Scientist: One arginine stands out in this target site: a long, positively charged side chain on a strand, among mostly neutral neighbours. The target is a Peptidase S24/S26A/S26B/S26C domain-containing protein from Sphingobacterium, perhaps only one domain of it, and the binder is a nanobody.
Target sequence: MLKLTTTPSKSNVKAKCHYFEAQGNSMNNGKIYNAITDGMVLQCSEVPKDEWSAKIPELIAFSCVFMMYDGDIILKSVYYVSQDCKTITLRSLNSNKKEYPDFEIELANVRTVYIVDKRVI
Starting nanobody: QVQLQESGGGLVQAGGSLRLSCAASGSIDSIYYMGWYRQAPGKEREFVAAILRDGSIYYADSVKGRFTISRDNAKNTVYLQMNSLKPEDTAVYYCAVVDEDELDILYWGQGTQVTVSS

The two are predicted to dock like this:
Amino acid sequence: MLKLTTTPSKSNVKAKCHYFEAQGNSMNNGKIYNAITDGMVLQCSEVPKDEWSAKIPELIAFSCVFMMYDGDIILKSVYYVSQDCKTITLRSLNSNKKEYPDFEIELANVRTVYIVDKRVI
Amino acid sequence: QVQLQESGGGLVQAGGSLRLSCAASGSIDSIYYMGWYRQAPGKEREFVAAILRDGSIYYADSVKGRFTISRDNAKNTVYLQMNSLKPEDTAVYYCAVVDEDELDILYWGQGTQVTVSS
């Protein structure tokens, strides 16, 4: 589960930096320099909705935060984007596929997309 | 460790063509993602094209119809055929790869300069 925070950029009041706190172990791959561990703070950038069709396919292989209309907030890596850009297959960095299986989301059910820029602790 | 080497850059007149190559070597088990990015002076690095292991292909809108990405899995090499080049395509072009088992970790090449004169 993620918690949203917002901190203005020092260099530009127009820049939007969003901060999320990671919860749980789905993104913990056990590797020191790229694991996302429970309690880790993530600096994220919003992808404007009018740019989704161009930008969502560019997010393949990167960690993203998806805020769903039903209230869910999902942190996962983008594994695949359908050619019509209507569905996204999400993968956890944790390799335990029984506990953290891949799953699809429909982009129509997504309110907001963020790119994880860096881990901040 | 994975090593990437781009080649094929150069100076070309507007309307011309170049073909970039990027060979991956080293200890990598399964290359899932091979892509091209570019960075013009004073700008952020931007996505150009990517090809997945299953053959799925993605392009930035600015290059669709002009650029073609392909890969040779036997050589662990990705190619970018760039046609109808414009001065706006001038940049350092970088290849990037991702191992199936290490999502979120991009291995980057050194870059190759492409300069398109008007």
Residues are numbered sequentially along each chain. What meets that arginine?

Colleague: It is the target's R91, and the binder's E100, in CDR3, forms a salt bridge with it. Next door, the binder's D104 pairs with the target's R119 and hydrogen-bonds around S63, while Y32, Y33 and Y58, from CDR1 and CDR2, cover the target's I60, Y79 and P57. These structures, like every outcome we discuss, are computed, not measured, so whether any design really binds is unknown.

Scientist: The starting design is the incumbent, then. The first candidate is D104L/L106I, two replacements in CDR3. Can it out-bind the incumbent?

Colleague: No, it is predicted to fall far short. In the incumbent, D104 makes that salt bridge with R119, hydrogen-bonds to S63 and packs against F62, S63 and L93, while L106 packs on F62. The model finds no pose it trusts for the variant, so its new contacts can't be read. Leucine has no charge or polar group to replace what aspartate offers, which may be part of the reason, but the two replacements can't be separated.

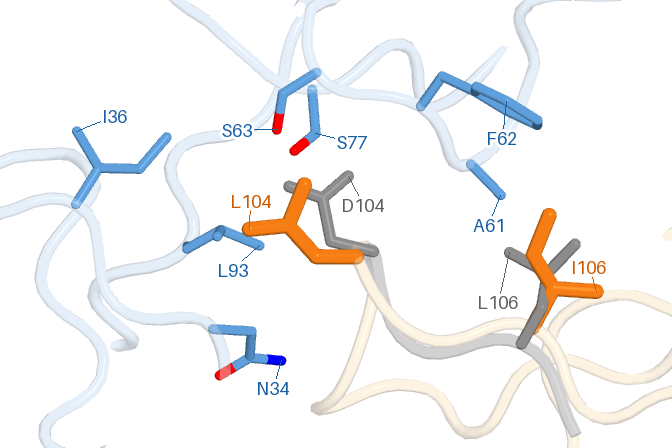
Close-up of D104L/L106I, with the old side chains in gray, the new ones in orange and target residues including A61, F62, S63 and L93 in blue. The close-ups each come from a single predicted structure, whose polar contacts are dashed; the description keeps to bonds found in a majority of the models.

Scientist: The incumbent stays, so D104 and L106 are back. Would L103V/D104V, side by side in CDR3, help or hurt the interaction with the target?

Colleague: Hurt, and badly, according to the prediction. L103 packs on the target's S77 and R91, and its backbone hydrogen-bonds to N34; D104 has the polar role we just covered. Again the variant has no reliable pose. Valine at 104 is as unable as leucine to form a salt bridge, which probably matters, though the smaller side chain at 103 could contribute too.

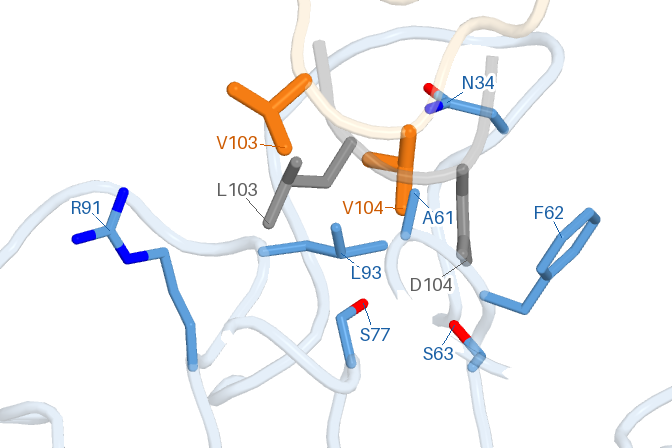
Close-up of L103V/D104V, laid onto the earlier design's pose, with target residues including N34, S63, S77 and R91.

Scientist: The incumbent is unchanged. Now a single replacement in CDR2, Y58N. Compared with the incumbent, has predicted binding improved?

Colleague: No, it has declined sharply. Y58 packs on the target's P57 and I60, and its side chain hydrogen-bonds to the backbone of V81. No dependable pose emerges with asparagine. It is polar but much smaller and has no aromatic ring, so it likely can't cover the apolar P57 and I60 as tyrosine does.

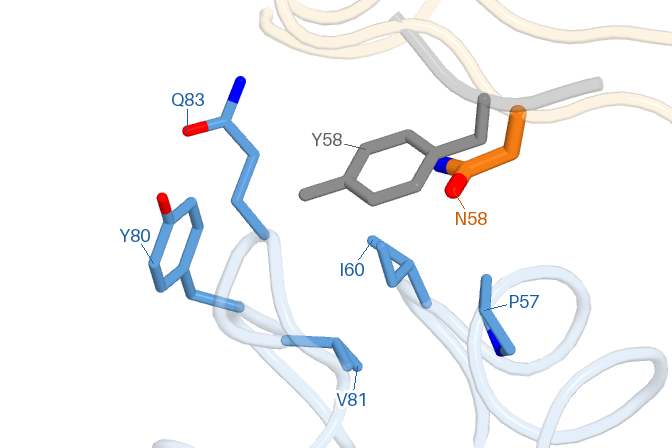
Close-up of Y58N, with target residues P57, I60, Y80, V81 and Q83.

Scientist: Y58 stays. Up, down or flat: how does D54L, also in CDR2, affect predicted binding?

Colleague: Flat. D54 only grazes the target's Y80, and the leucine makes no lasting contact at all. Elsewhere, the backbone of D101 picks up a hydrogen bond to K31, with no visible benefit overall. The likely reading is that position 54 sits too far out for its charge to count.

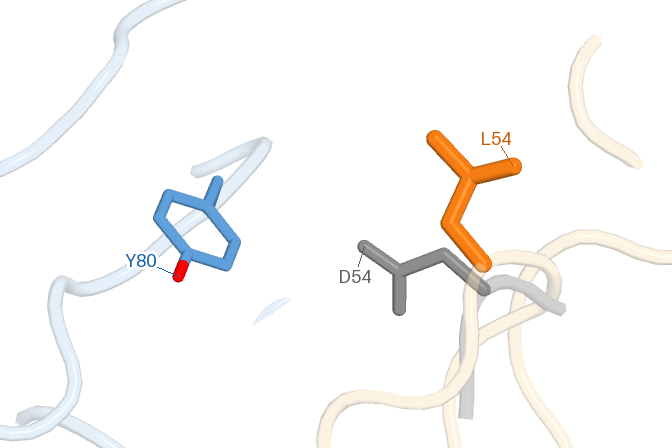
Close-up of D54L, with the target's Y80.

Scientist: A tie doesn't displace the incumbent, so D54 remains. What does Y58V do to predicted binding?

Colleague: It weakens it greatly. The tyrosine's packing on P57 and I60 and its bond to the V81 backbone are at stake again, and the model can't place this variant with confidence either. Valine is apolar, so greasiness alone seems not to be enough. It lacks both the ring and the hydroxyl, a shortfall that fits the asparagine result as well.

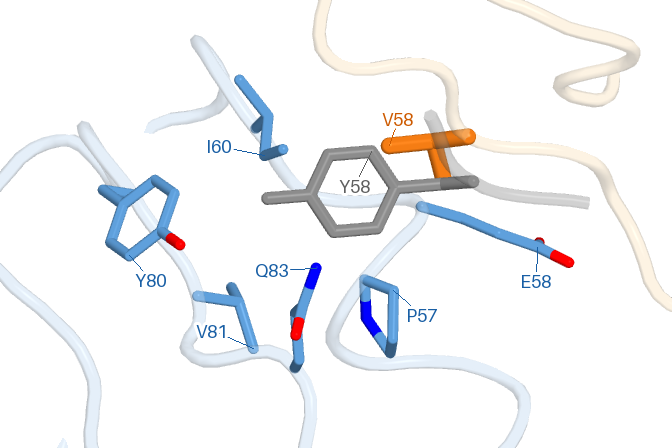
Close-up of Y58V, with target residues including P57, I60 and V81.

Scientist: Y58 holds its place. Can D101Y, in CDR3, out-bind the incumbent?

Colleague: No, the prediction is a tie. D101 comes only marginally near the target's K31, and the tyrosine finds no stable partner. Opposite charges might suggest a useful attraction here, but the aspartate is evidently too loosely engaged for its loss to register.

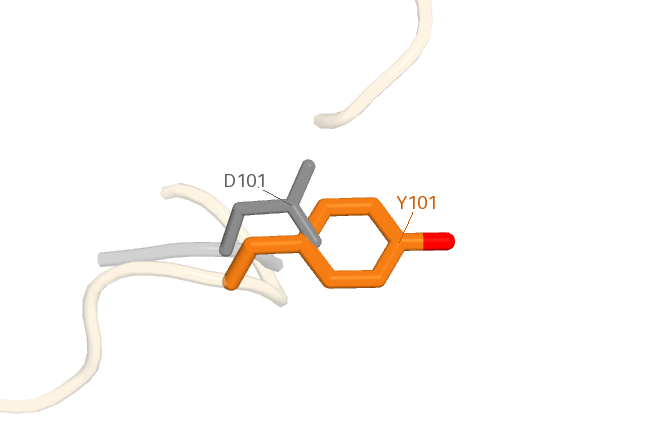
Close-up of D101Y, where no target residue is close enough to be drawn.

Scientist: So D101 stays. Would Y33S, in CDR1, help or hurt?

Colleague: Hurt, by a wide margin in the prediction. Y33 packs on the target's I60, and with serine the model no longer settles on a pose. Serine is small and polar, so it probably leaves that isoleucine without its apolar cover.

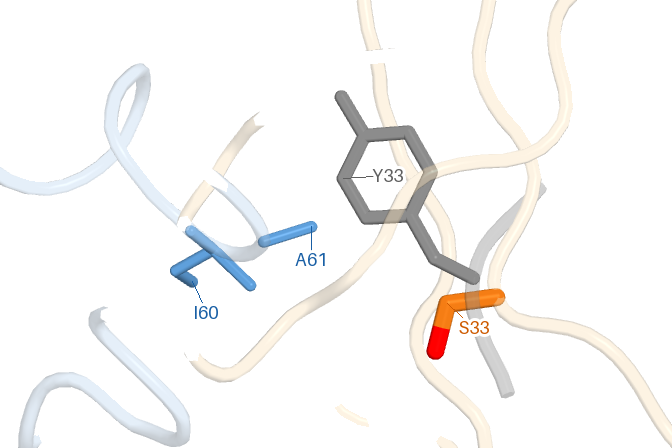
Close-up of Y33S, laid onto the earlier design's pose, with target residues I60 and A61.

Scientist: Y33 is kept. Back in CDR2, the next candidate is D54G. Does it improve predicted binding over the incumbent?

Colleague: No, binding is on a par. Glycine removes the side chain altogether, and all that goes with it is the faint touch on Y80. Leucine gave the same result, so this position appears tolerant.

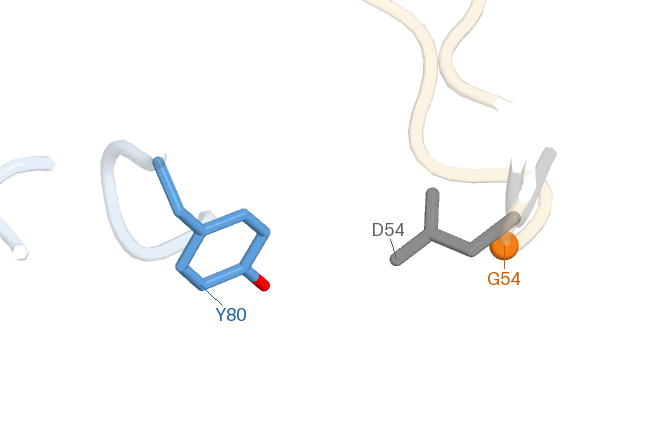
Close-up of D54G, with the target's Y80.

Scientist: D54 stays, then. L52M/D104S pairs a CDR2 replacement with one in CDR3. Up, down or flat?

Colleague: Down, and far down, in the prediction. L52 lies only lightly against I60, Y79 and Y80, whereas D104 carries the R119 salt bridge and the S63 hydrogen bonds. There is no trustworthy pose to show what methionine and serine do instead. Serine can still hydrogen-bond but can't supply the charge, which may explain some of the loss; methionine's share is unknown.

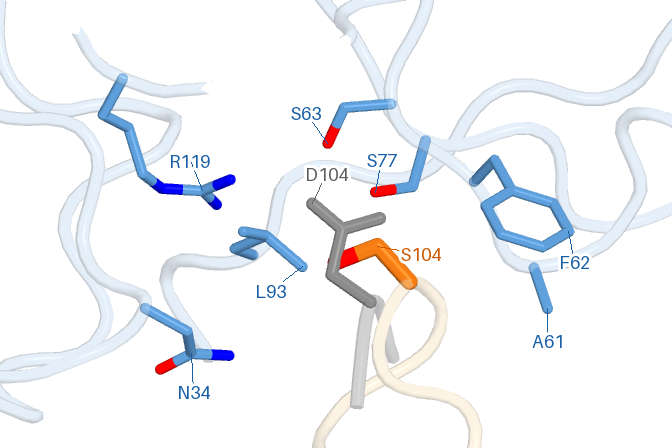
Close-up of D104S from this pair, laid onto the earlier design's pose, with target residues including A61, S63, L93 and R119.

Scientist: Both originals remain. What does S56T, in CDR2, do to predicted binding?

Colleague: Nothing notable; it holds steady. S56 merely brushes the target's Y80 and Q83. Threonine's extra methyl group packs on Y80, a real contact in the model, but apparently too small a gain to shift the result.

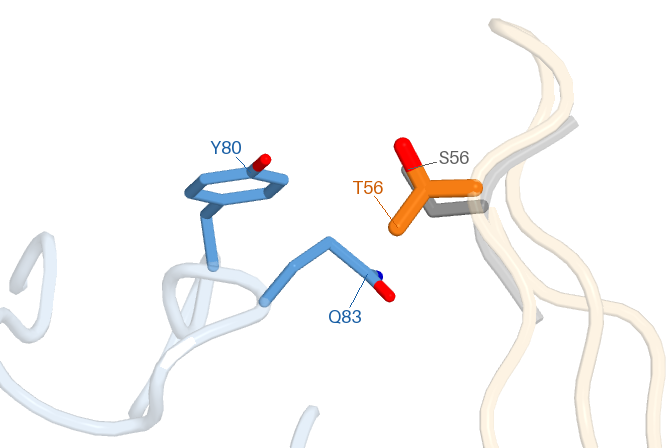
Close-up of S56T, with target residues Y80 and Q83.

Scientist: S56 stays. Can I105Y, in CDR3, out-bind the incumbent?

Colleague: Yes, it is predicted to bind better. I105 packs on the target's N34; the tyrosine packs on Y33 instead. That comes even though the binder's Y32 loses its hydrogen bond to the Y79 backbone. An aromatic side chain facing a tyrosine is a plausible source of the gain.

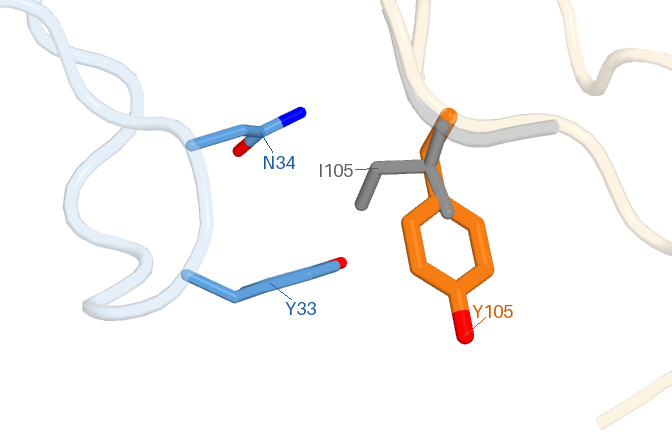
Close-up of I105Y, with target residues Y33 and N34.

Scientist: So the incumbent now carries I105Y. On top of it comes D104S/L106F, both in CDR3. Help or hurt?

Colleague: Help, the prediction says. S104 gives up the salt bridge with R119 and the packing on F62, S63 and L93, but keeps hydrogen bonds to A61 and S63 and adds one to S77. F106 packs on A61 as well as F62. Elsewhere, Y32 regains its bond to the Y79 backbone, Y33 reaches A61 and L52 packs on I60. The larger aromatic ring at 106 may compensate for the lost charge, but the pair was tested together, so neither replacement earns the credit alone.

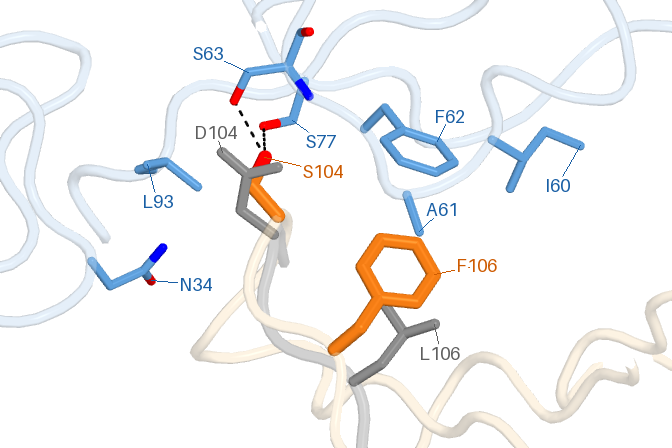
Close-up of D104S/L106F, with target residues including A61, F62, S63 and S77.

Scientist: That's interesting, given that D104S did so poorly beside L52M. The incumbent now has D104S, I105Y and L106F. Does L52I/Y105W, in CDR2 and CDR3, improve on it?

Colleague: No, predicted binding declines, though not drastically. Isoleucine loses L52's firm packing on I60, while W105 still packs on the target's Y33. Y32 gains contact with A61, but Y58 lets go of P57 and E100 stops packing on Y79. The weaker apolar contact at 52 may contribute; the pairing leaves that open.

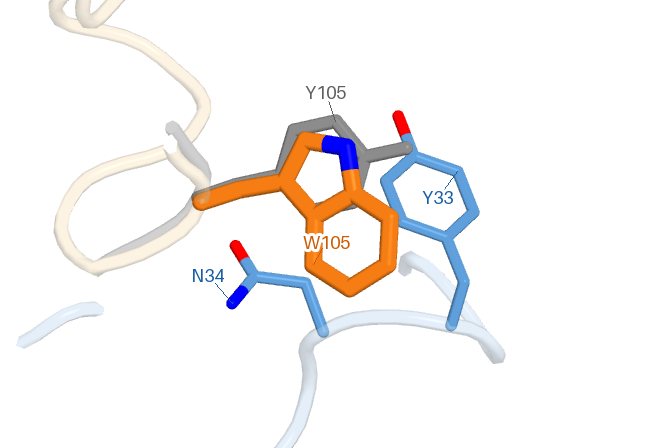
Close-up of Y105W from this pair, with target residues Y33 and N34.

Scientist: L52 and Y105 stay. Next is Y58P/Y105Q, again spanning CDR2 and CDR3. Up, down or flat?

Colleague: Down, by a large predicted margin. Y58's packing on P57 and I60, its V81 backbone bond and Y105's packing on Y33 are all in question, and the model offers no firm pose. Both replacements remove an aromatic ring, a likely handicap. Y58 has now failed to tolerate asparagine or valine alone, so proline there is a natural suspect, but not a proven one.

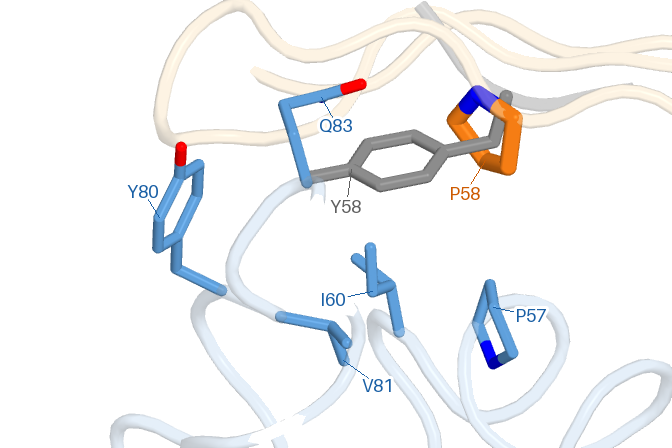
Close-up of Y58P from this pair, laid onto the earlier design's pose, with target residues including P57, I60 and V81.

Scientist: Both tyrosines remain. What does Y32L, in CDR1, do to predicted binding?

Colleague: It weakens it severely. Y32 packs on the target's Y79 and its side chain hydrogen-bonds to that residue's backbone. Leucine keeps the packing but, having no polar group, loses the bond. Y33 also loses its contact with A61. The missing hydroxyl is the probable weak point.

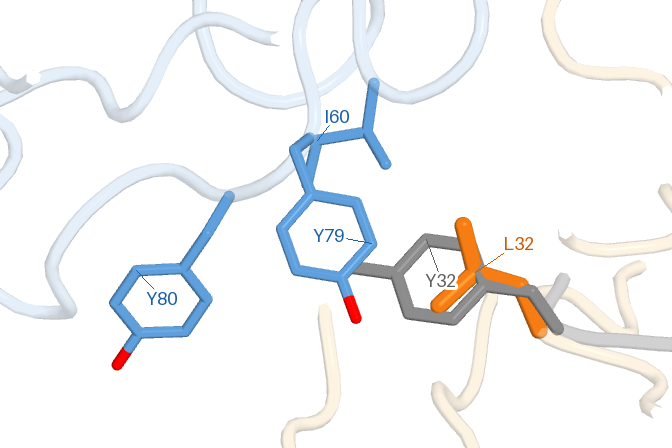
Close-up of Y32L, with target residues I60, Y79 and Y80.

Scientist: Y32 stays. Can F106D, in CDR3, out-bind the incumbent?

Colleague: No, it falls far short in the prediction. F106 packs on the target's A61 and F62, and no credible pose survives the change. A charged aspartate is poorly suited to an apolar patch, which is the likely reason.

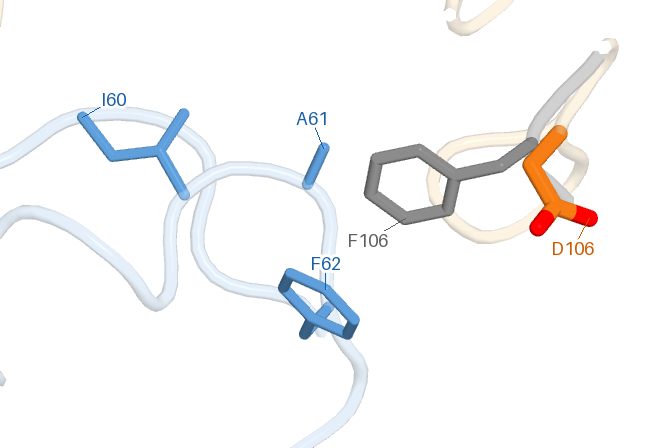
Close-up of F106D, laid onto the earlier design's pose, with target residues I60, A61 and F62.

Scientist: F106 is retained. Would Y32I, back in CDR1, help or hurt?

Colleague: Hurt, and heavily, by prediction. As with leucine, isoleucine still packs on Y79 but can't make the backbone hydrogen bond. This time E100 also loses its hydrogen bond to Y79 and its packing there. Two apolar replacements failing alike strengthens the inference that Y32's hydroxyl matters.

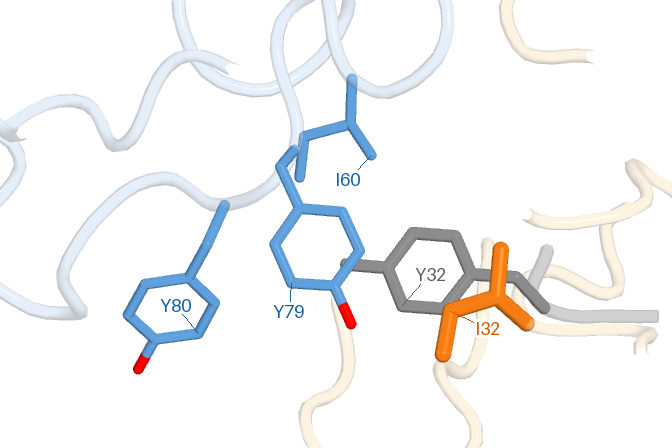
Close-up of Y32I, with target residues I60, Y79 and Y80.

Scientist: Y32 stays once more. Now I57A/L103F, one in CDR2 and one in CDR3. Has predicted binding improved over the incumbent?

Colleague: Yes, it has improved. Position 57 barely meets Q83 either before or after. L103 packs on S77 and R91; F103 keeps the backbone bond to N34 and packs on A61, S77, V78, Y79 and L93. L52 also gains Y80, while S104 loses several hydrogen bonds. The broader apolar contact of phenylalanine is the likelier contributor, though I57A was never tried alone.

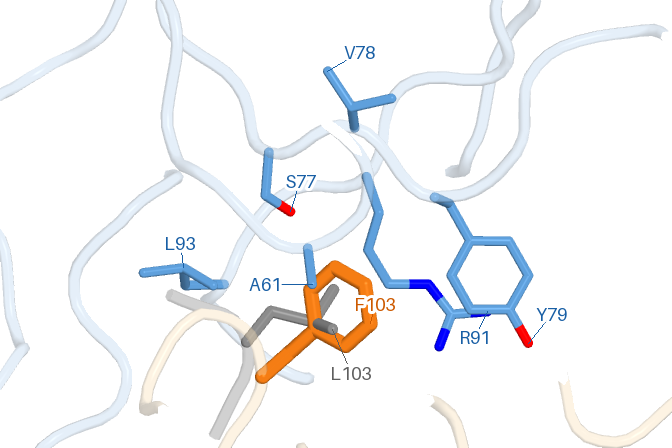
Close-up of L103F from this pair, with target residues including A61, S77, V78, Y79 and L93.

Scientist: Which design is the overall best, then?

Colleague: This one, carrying I57A, L103F, D104S, I105Y and L106F. It is predicted to bind far better than the starting design, and its modelled interface is confident.
Final nanobody: QVQLQESGGGLVQAGGSLRLSCAASGSIDSIYYMGWYRQAPGKEREFVAAILRDGSAYYADSVKGRFTISRDNAKNTVYLQMNSLKPEDTAVYYCAVVDEDEFSYFYWGQGTQVTVSS

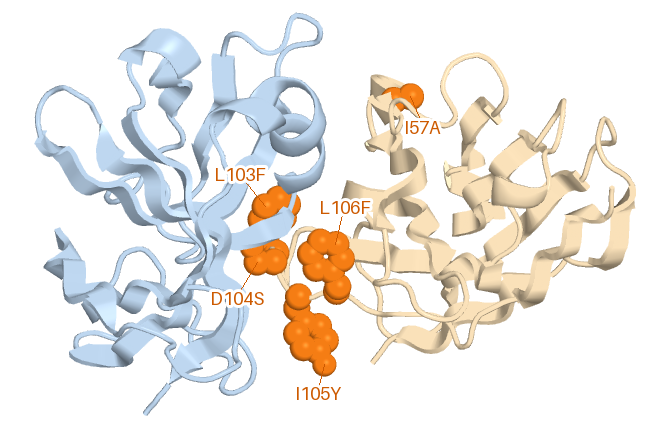
The whole final complex, with the target in pale blue, the binder in pale orange and the side chains that differ from the start as orange spheres.

Scientist: So what does this target want from a binder?

Colleague: The predictions favor tyrosines at 32, 33 and 58. Y32 and Y58 combine packing with a hydrogen bond to the target's backbone, at Y79 and V81, and Y33 covers I60 and A61. Smaller or purely apolar side chains tried alone there cost a great deal.

In CDR3, they favor aromatic side chains at 103, 105 and 106, against the surface running from Y33 and N34 to A61, F62 and Y79. The support is firmest for Y105, which was tested alone; F103 and F106 arrived with partners. Avoid a negative charge at 106. E100 is worth keeping for R91 and Y79, although no replacement was tried there.

Position 104 needs more caution. Leucine and valine did badly in pairs, while serine failed in one pair and succeeded in another, so a polar residue looks sensible but depends on its surroundings. At 52, leucine is the safer choice, again on paired evidence only. Positions 54, 56 and 101 sit at the edge, where the replacements tried made little predicted difference, so effort is better spent on the central contacts.